Side-chain replacements in a nanobody against a DUF4936 family protein

The target was a DUF4936 family protein from Burkholderiales. Its site was a mostly helical surface with alanine, proline and aromatic side chains, alongside several polar and charged ones.

Target sequence: MRDLFIYYRIEVASAPFALAAAQAMQHRLREKHPQLAVRLLRRPDEPASSTTPTTLQTWMETYSLTGTGITPELQAEIEQAASELKAYIVGERHTEIFVPCAS

Starting nanobody (VHH) sequence: QVQLVESGGGMVQPGGSLRLSCAASGFTEILIAESWVRRAPGKGPEWVSTIFASDGSAYYADSVKGRFTISRDNAKNTLYLQMNSLKPEDTALYYCARATRGRGETRPSYHWGQGTQVTVSS

The predicted pose of the binder on its target:
């Protein structure tokens, strides 16, 4: 059963707009797929440095679906739904797929 | 020169209501979205709500859903946040923010106001 983990960087100044875009995206996906479990997380803040202040956050989206898992078709739908969010992402939107270690 | 000016903050008792305003001036770029963000003492910024210019759709943090309403008066170029059923946890400095884009530009520009203080205490 495939679970999907997607991560990327967001500028702190753009975070309110990126958050709204990500929530809009996940809301629309759940309207189409009511059993789809979604989460939006970020890495805890790093200690600040006066010489190299951190202006980026690392965010993670998670997707899981009991029974079938995240099919390749649903994965493609999730990526299409991310089109508006991509304007706020710094660098690439990285995707990782995991399955249970035990069958 | 571009400017965002918040107003409408103050002190209220728990259960009370306030309406925040954010007047925008000097903007010539395309409006993408506007947001309310708050910063409580000793905490980092917390997103409250965003409204998109394209279709007027609005989104809220779970902590404020059902209590807060974001809206916009296009004629006055003013953003509002209606806050009902206020709780002590809503005590914060509330900022408005605006995302705009120039013609031919791919990345948004972000603009912030100075903030208006909301204090909820008995």
């Amino acid at each position: 059963m495939r679970d999907l983990f997607i991560y990327y960087r967001i500028e702190v100044a753009s975070a309110p707009f990126a958050l709204a875009a990500a929530q809009a995206m996940q809301h629309r996906l759940r309207e189409k797929h009511p059993q789809l479990a979604v989460r939006l997380l970020r890495r805890p803040d790093e200690p600040a440095s006066s010489t190299t202040p951190t202006t980026l956050q690392t965010w993670m989206e998670t997707y899981s679906l009991t029974g079938t898992g995240i099919t390749p078709e649903l994965q493609a739908e999730i990526e299409q739904a991310a089109s508006e969010l991509k304007a706020y992402i710094v660098g690439e939107r990285h995707t990782e797929i995991f399955v249970p270690c035990a069958s | 020169q571009v400017q965002l000016v918040e107003s409408g903050g103050g002190m209220v008792q728990p259960g009370g209501s306030l309406r925040l305003s954010c007047a925008a001036s000097g903007f010539t770029e395309i409006l993408i979205a506007e947001s309310w963000v708050r910063r409580a003492p000793g905490k980092g910024p917390e997103w409250v709500s965003t409204i998109f210019a394209s279709d007027g759709s609005a989104y809220y943090a779970d902590s404020v859903k059902g209590r807060f309403t974001i809206s916009r008066d296009n004629a006055k170029n003013t953003l509002y946040l209606q806050m009902n059923s206020l709780k002590p946890e809503d005590t914060a400095l509330y900022y408005c923010a605006r995302a705009t884009r120039g013609r031919g530009e791919t990345r948004p520009s972000y603009h912030w106001g100075q903030g208006t203080q909301v204090t909820v205490s008995s």

Every structure and binding effect described here was computed rather than measured. Residues are numbered sequentially along each chain, not by an antibody scheme.

At the start, the binder's Ala33, Ser35, Ala97, Ala99 and Tyr110 surrounded target Phe17. Its framework residues Val37, Trp47 and Trp112 met target Pro16, its CDR2 loop covered target Ala20 and Ala24, and its CDR3 loop reached target Glu11 and Tyr88. Each candidate was made from, and compared with, the best design so far, called the baseline.

1. Together, A97R and A99V sharply lowered predicted affinity. Both CDR3 alanines had rested against target Phe17, and with them replaced the binder could not be placed reliably. A long, charged arginine and a branched valine probably needed more room than the ring left, though this candidate could not separate their effects. The starting design remained the baseline.

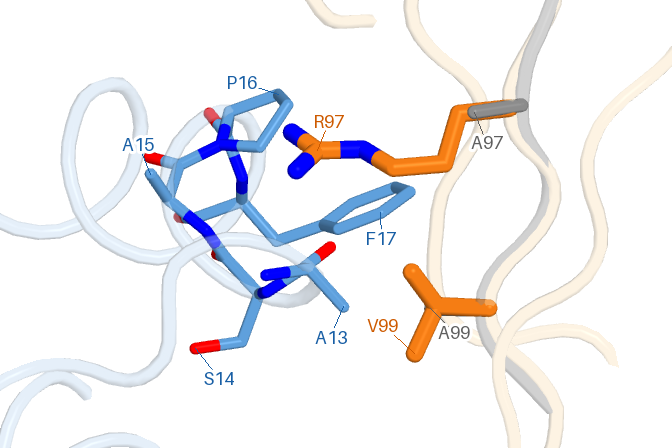
A97R and A99V laid onto the earlier pose near target Pro16 and Phe17, with old side chains in gray, new ones in orange and target residues in blue. Only one of the repeated predictions is pictured each time, with dashes for its possible hydrogen bonds; the text goes by what most predictions agree on, which may be fewer bonds.

2. Predicted affinity following R98L and A99F turned out about the same. In CDR3, Arg98 had grazed target Phe17 and Ala99 had packed against it. The binder now adopted a different pose, with Leu98 making no lasting contact and Phe99 just reaching target Tyr88. A similar outcome can thus conceal a different arrangement. Neither replacement was kept.

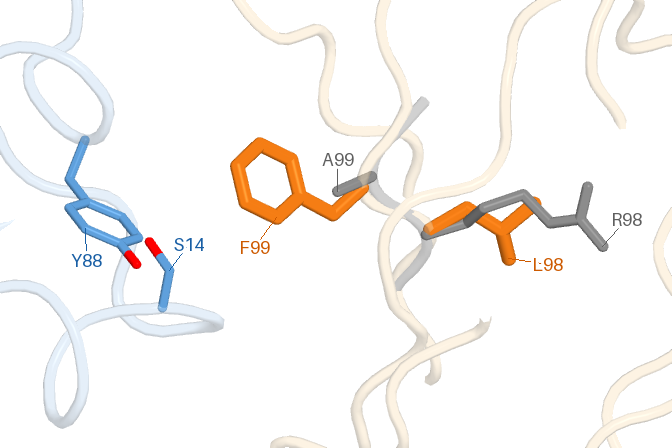
A99F and R98L near target Ser14 and Tyr88, with the old binder laid onto the new pose.

3. For modelled binding, Y59F was inconsequential. The CDR2 tyrosine had lain against target Ala24, while phenylalanine, the same ring without its hydroxyl, met target Ala20 and Gln23 as well. The hydroxyl appeared dispensable, but the broader contact brought no clear advantage, so Tyr59 stayed.

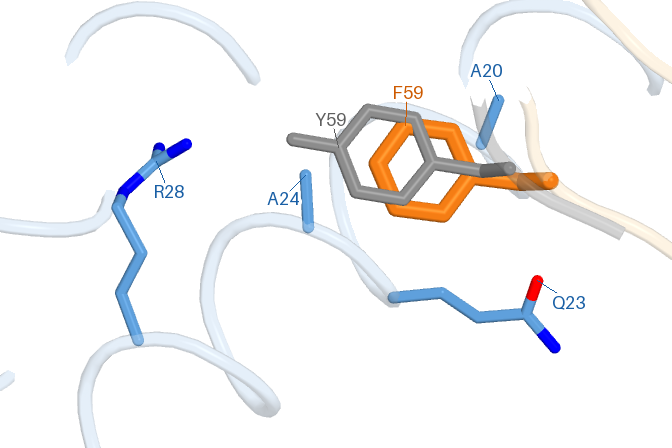
Y59F with target Ala20, Gln23, Ala24 and Arg28.

4. The S35D candidate was built from the baseline and was predicted to be a far weaker binder. Ser35 in CDR1 had sat against target Phe17, whereas aspartate left no trustworthy pose. Burying a carboxylate beside a nonpolar ring strips away its water without supplying a partner, which may explain the loss. The serine was retained.

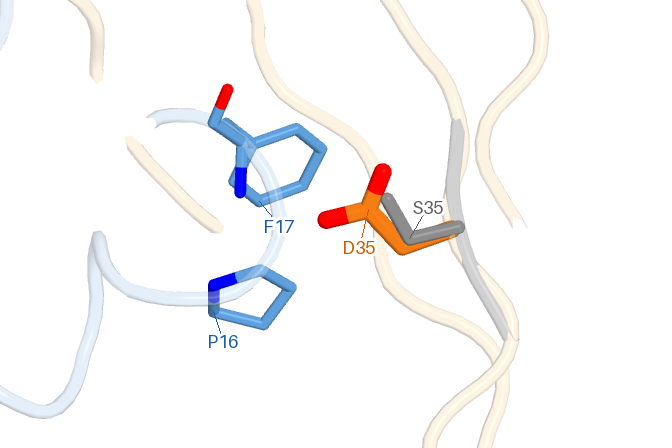
S35D laid onto the earlier pose beside target Pro16 and Phe17.

5. Per the model, Y110R probably impaired recognition of the target. Tyr110 in CDR3 had spanned target Ser14, Phe17 and Tyr88, and with arginine the binder's placement became uncertain. A flexible, charged side chain seemed a poor match for that partly aromatic patch, and the baseline stood.

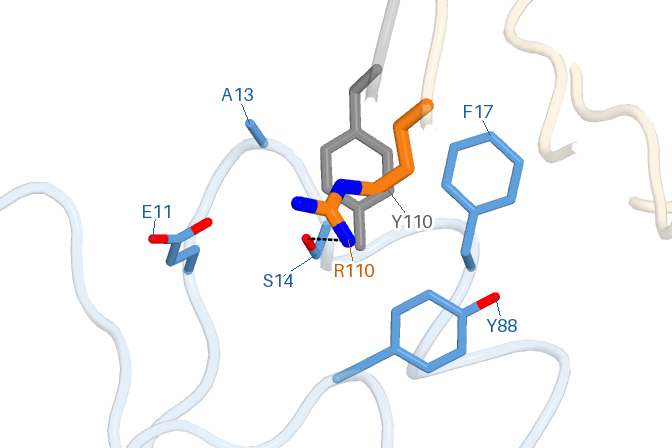
Y110R with target Glu11, Ser14, Phe17 and Tyr88.

6. Here is what S54R did to this binder: it raised predicted affinity. Ser54 in CDR2 had made no consistent contact, but the longer arginine reached target Glu84 and formed a salt bridge. Binder Phe52 also gained packing against target Ala21. Either change could have contributed, and S54R was carried into the new baseline.

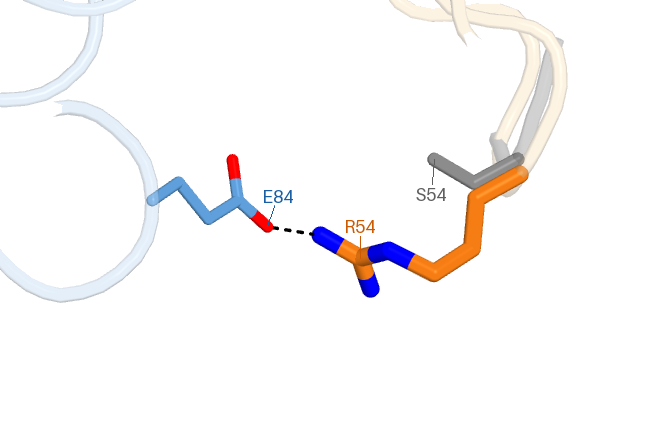
S54R with target Glu84.

7. Computed affinity following Y110D turned out much lower. The binder's tyrosine had covered target Ser14, Phe17 and Tyr88, and aspartate gave no dependable pose. Since both charge signs had now fared poorly, the likely problem was placing any charge against these rings. The replacement was discarded.

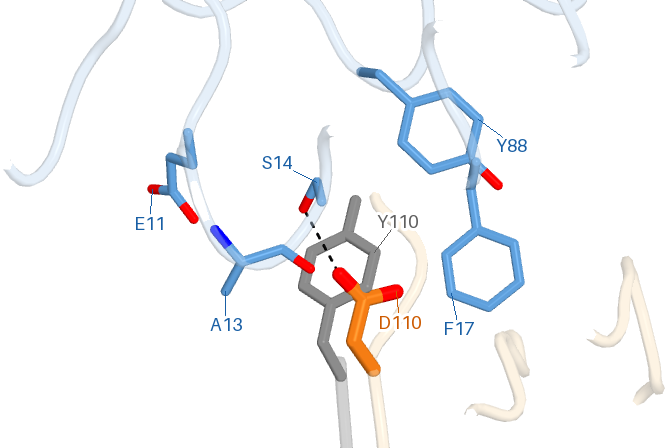
Y110D with target Glu11, Ser14, Phe17 and Tyr88.

8. For predicted binding, R98N made little difference. Arginine and asparagine at this CDR3 position both only brushed target Phe17. Although it lay between two alanines that packed on that ring, its own length and charge appeared to matter little. The baseline kept Arg98.

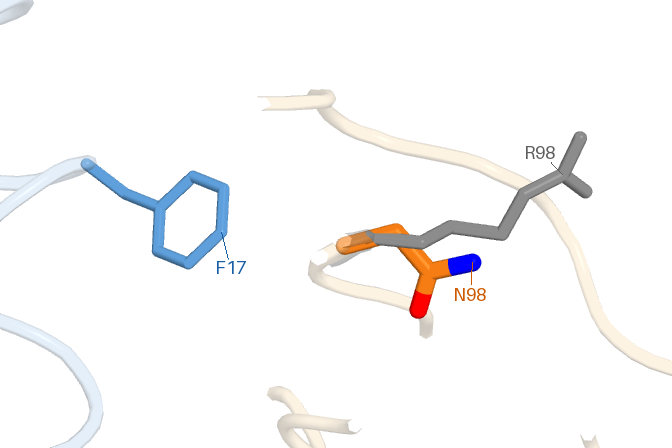
R98N with target Phe17.

9. Built from the baseline, the candidate with S35Y and A97M was a much weaker binder in the model. The small serine and alanine had both adjoined target Phe17, and no convincing complex emerged with the larger pair. They plausibly filled the space that the ring needed, though either might have been responsible. Both were dropped.

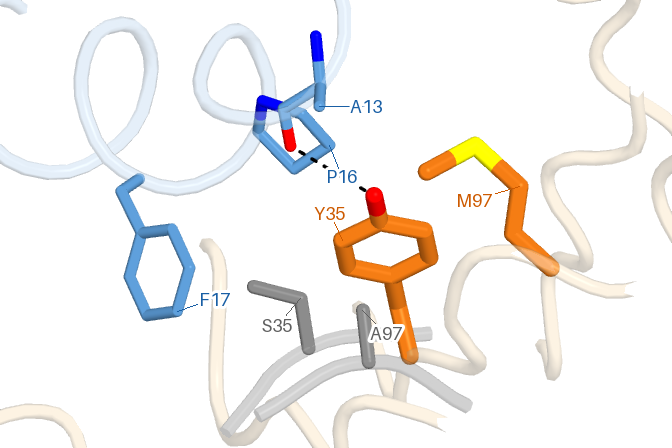
S35Y and A97M with target Ala13, Pro16 and Phe17.

10. According to the model, P108D probably weakened recognition. The CDR3 proline had packed against target Tyr88, and aspartate formed a hydrogen bond to that residue instead. The bond apparently did not repay the loss of proline's nonpolar surface or its restraint on the loop. A new hydrogen bond need not be a net gain, and Pro108 remained.

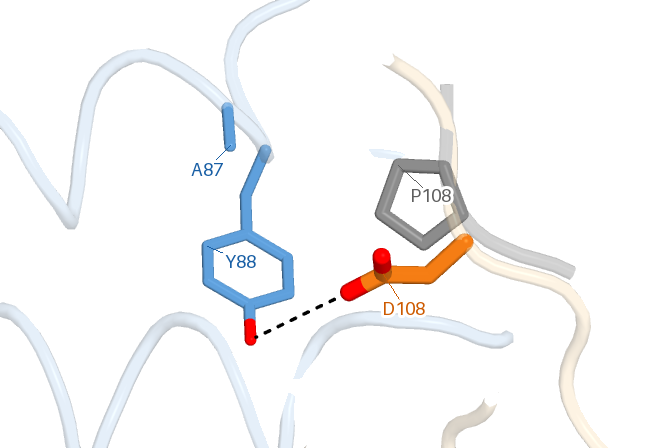
P108D with target Ala87 and Tyr88.

11. The pair R54Q and R98N left predicted affinity essentially unchanged. Binder Gln54 lost the salt bridge to target Glu84 and found no stable partner, while binder position 98 still skimmed target Phe17. This cast doubt on the salt bridge as the sole reason for the earlier S54R gain, and the contacts did not explain why losing it cost so little. The baseline retained both arginines.

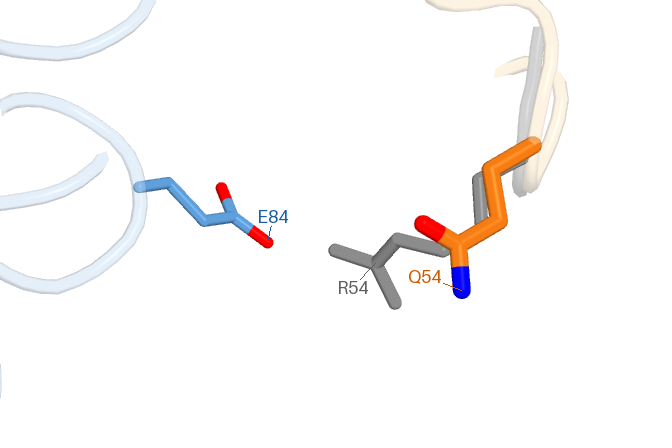
R54Q with target Glu84.

12. Modelled affinity following E29D and I32L turned out higher. In CDR1, neither acid at position 29 held a contact with the target, and leucine at 32 touched target Tyr88 only lightly, as isoleucine had. The contacts did not account for the gain, and neither replacement could be credited alone. Both joined S54R in the baseline.

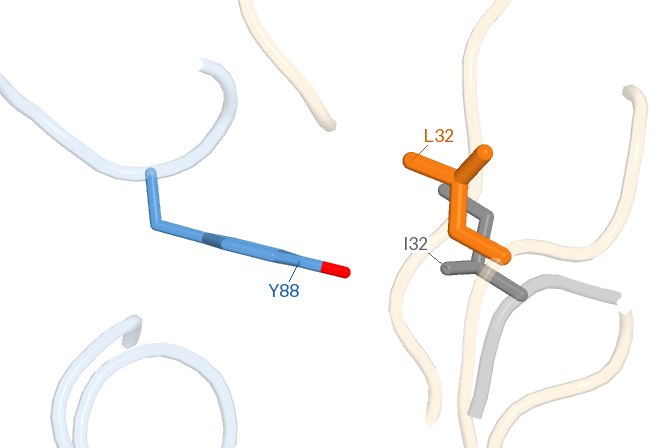
I32L with target Tyr88.

13. For computed binding, A33G was neutral. Removing this CDR1 methyl group reduced packing on target Phe17 to a glancing touch, while binder Thr50 gained contact with the same ring. One change may have offset the other. The baseline kept Ala33.

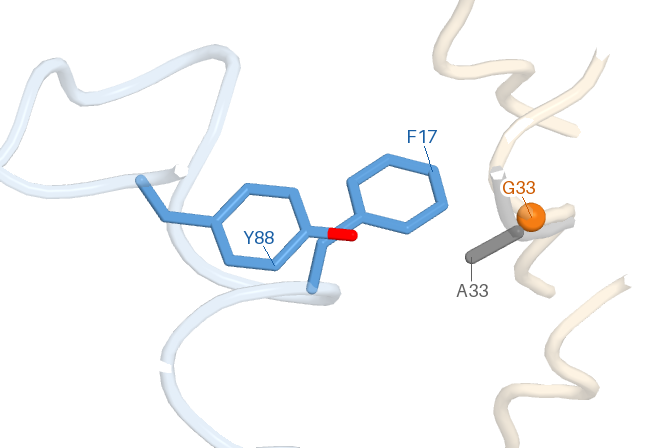
A33G with target Phe17 and Tyr88.

14. The A99V candidate, made from the baseline, was predicted to bind far more weakly. The pose shifted, and Val99 met target Ala13 where alanine had met Phe17. Binder Pro45 and Trp112 picked up target Val12 and Ala13, respectively. However, binder Ser35 left target Phe17, binder Trp47 left target Ala20, and binder Thr50 lost a hydrogen bond to the backbone of target Pro16. As with phenylalanine earlier, a larger residue seemed incompatible with the original seating, and Ala99 stayed.

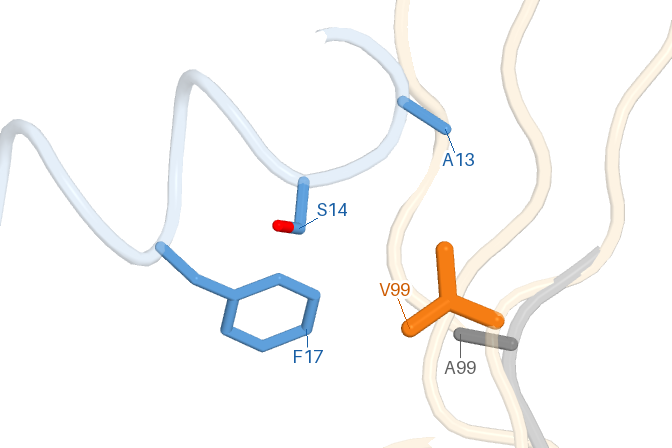
A99V near target Ala13, Ser14 and Phe17, with the old binder laid onto the new pose.

15. Per the model, Y59N with P108V probably impaired recognition. Binder Tyr59 had covered target Ala20 and Ala24 in this baseline, whereas asparagine kept only Ala20 and hydrogen-bonded to its backbone. Binder Val108 preserved the contact with target Tyr88 and added Ala87, but binder Thr50 lost its bond to target Pro16. Losing the aromatic ring or the rigid proline may have outweighed the additions. Neither replacement was adopted.

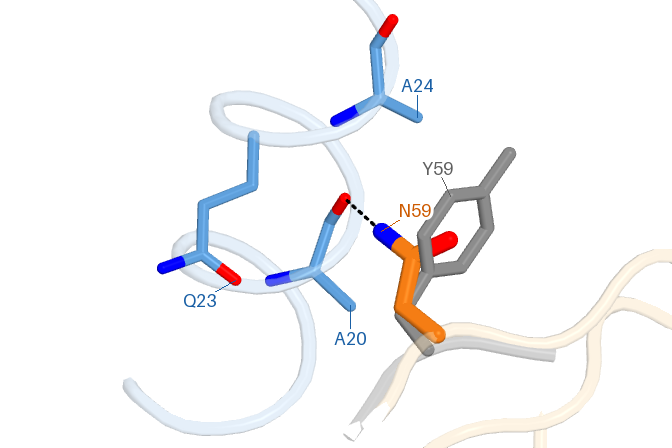
Y59N with target Ala20, Gln23 and Ala24.

16. Here is what T50Y did: it greatly lowered predicted affinity. Thr50 in CDR2 had packed against target Ala20 and hydrogen-bonded to the backbone of target Pro16. With tyrosine, the model found no reliable placement. A position so close to the helix probably had no room for a large ring, and threonine was kept.

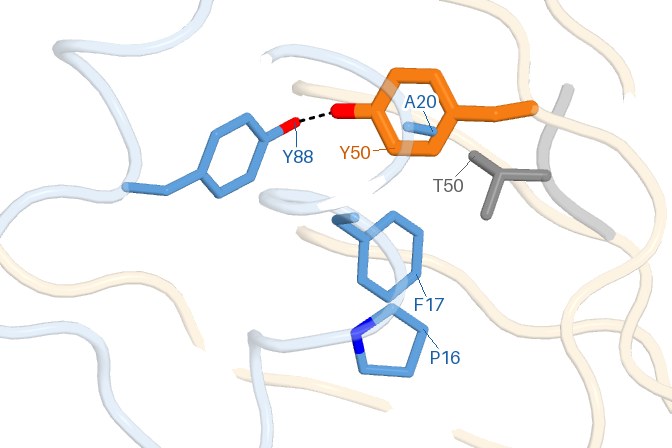
T50Y with target Pro16, Phe17, Ala20 and Tyr88.

17. Predicted affinity following Y110V turned out higher. The binder's tyrosine had contacted target Ala13, Ser14, Phe17 and Tyr88, while valine kept just Ser14 and Phe17. Binder Trp112 gained a hydrogen bond to the backbone of target Ala13, and binder Thr50 lost its bond to target Pro16. Unlike arginine and aspartate, valine preserved an uncharged surface, and its compactness perhaps let the neighboring framework settle against the helix. Y110V entered the baseline.

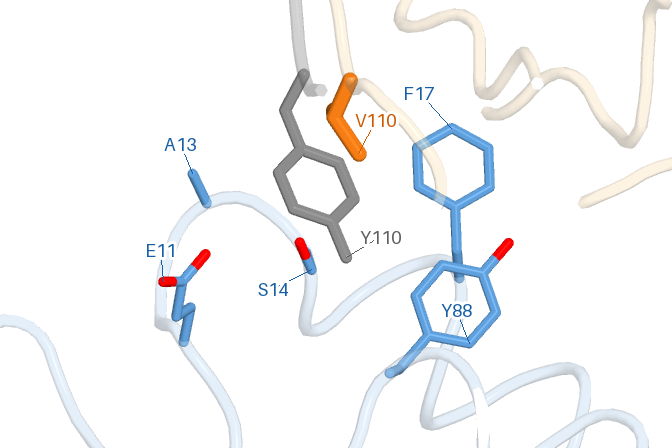
Y110V with target Ala13, Ser14, Phe17 and Tyr88.

18. For modelled binding, S35I with T106W was very harmful. Binder Ile35 met target Pro16 in addition to Phe17, and binder Trp106 grazed target Ala87 and Ile89, where threonine had made no persistent contact. Binder Phe52 gained target Ala24, and binder Arg107 traded its hydrogen bond to the backbone of target Ile89 for a salt bridge with target Glu11. The bond from binder Trp112 to target Ala13 also disappeared. Crowding at position 35 was a plausible cause, but was not isolated. Both replacements were rejected.

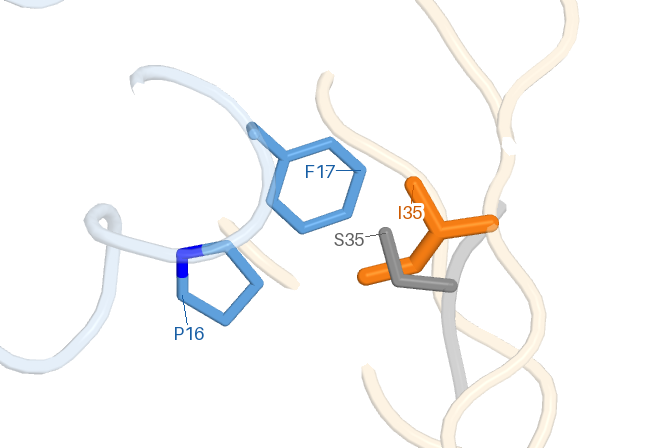
S35I with target Pro16 and Phe17.

19. The T50Y candidate was rebuilt from the baseline that now carried Val110, and was again predicted to be a far weaker binder. Binder Thr50 had still rested on target Ala20, and tyrosine once more left the pose uncertain. This time there had been no hydrogen bond to target Pro16 to lose, which strengthened the inference that bulk was the problem. The baseline did not change.

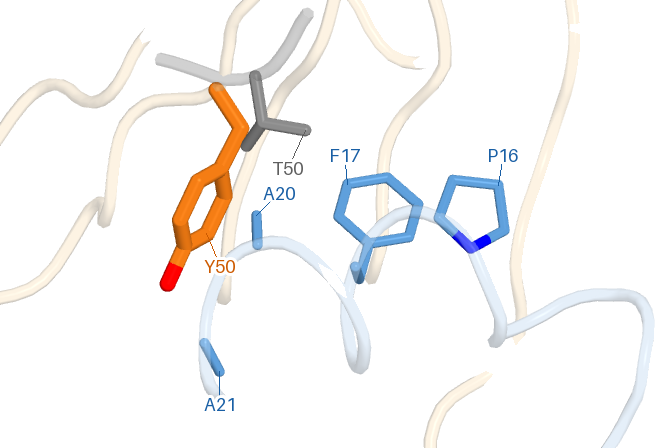
T50Y with target Pro16, Phe17, Ala20 and Ala21.

The best design overall was candidate 17, carrying E29D, I32L, S54R and Y110V. It was predicted to bind far better than the starting nanobody, and its interface was modelled with confidence.

Final sequence: QVQLVESGGGMVQPGGSLRLSCAASGFTDILLAESWVRRAPGKGPEWVSTIFARDGSAYYADSVKGRFTISRDNAKNTLYLQMNSLKPEDTALYYCARATRGRGETRPSVHWGQGTQVTVSS

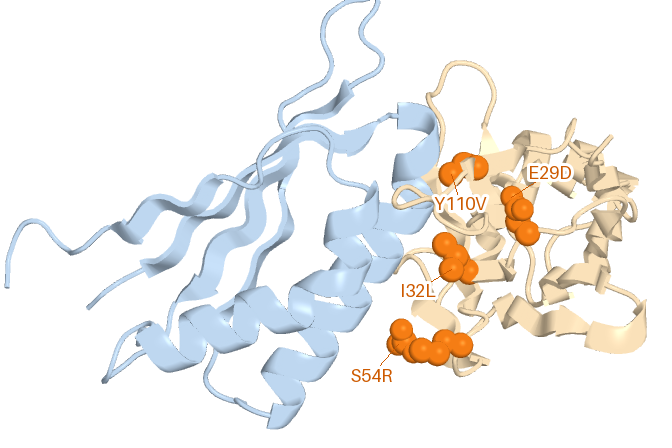
The whole final complex, with the target in pale blue, the binder in pale orange and the side chains from E29D, I32L, S54R and Y110V as orange spheres.

The predictions favored a binder that left room for target Phe17, lining its space with small, uncharged residues: Ala33, Ser35, Ala97 and Ala99. Glycine was tolerated at binder position 33. At binder position 110, beside the same ring, compact nonpolar valine did better than tyrosine. The binder's Val37, Trp47 and Trp112 supplied nonpolar contact around target Pro16, although they were never varied.

Along the helix, the favored binder placed a small Thr50 against target Ala20 and aromatic rings at positions 52 and 59 over target Ala20, Ala21 and Ala24, with tyrosine or phenylalanine serving at 59. Its Pro108 rested on target Ala87 and Tyr88. Its Arg54 paired with target Glu84, but also lay near the like charge of target Arg28, and that salt bridge appeared optional. The conservative CDR1 pair at 29 and 32 helped for reasons the contacts did not reveal.

The predictions argued against aspartate at binder positions 35 and 108, either charge at 110, tyrosine at 50 and valine at 99. Extra bulk at 35 and 97 was also disfavored, though it was tested only in paired replacements. Above all, they favored keeping the space around target Phe17 uncharged and uncrowded.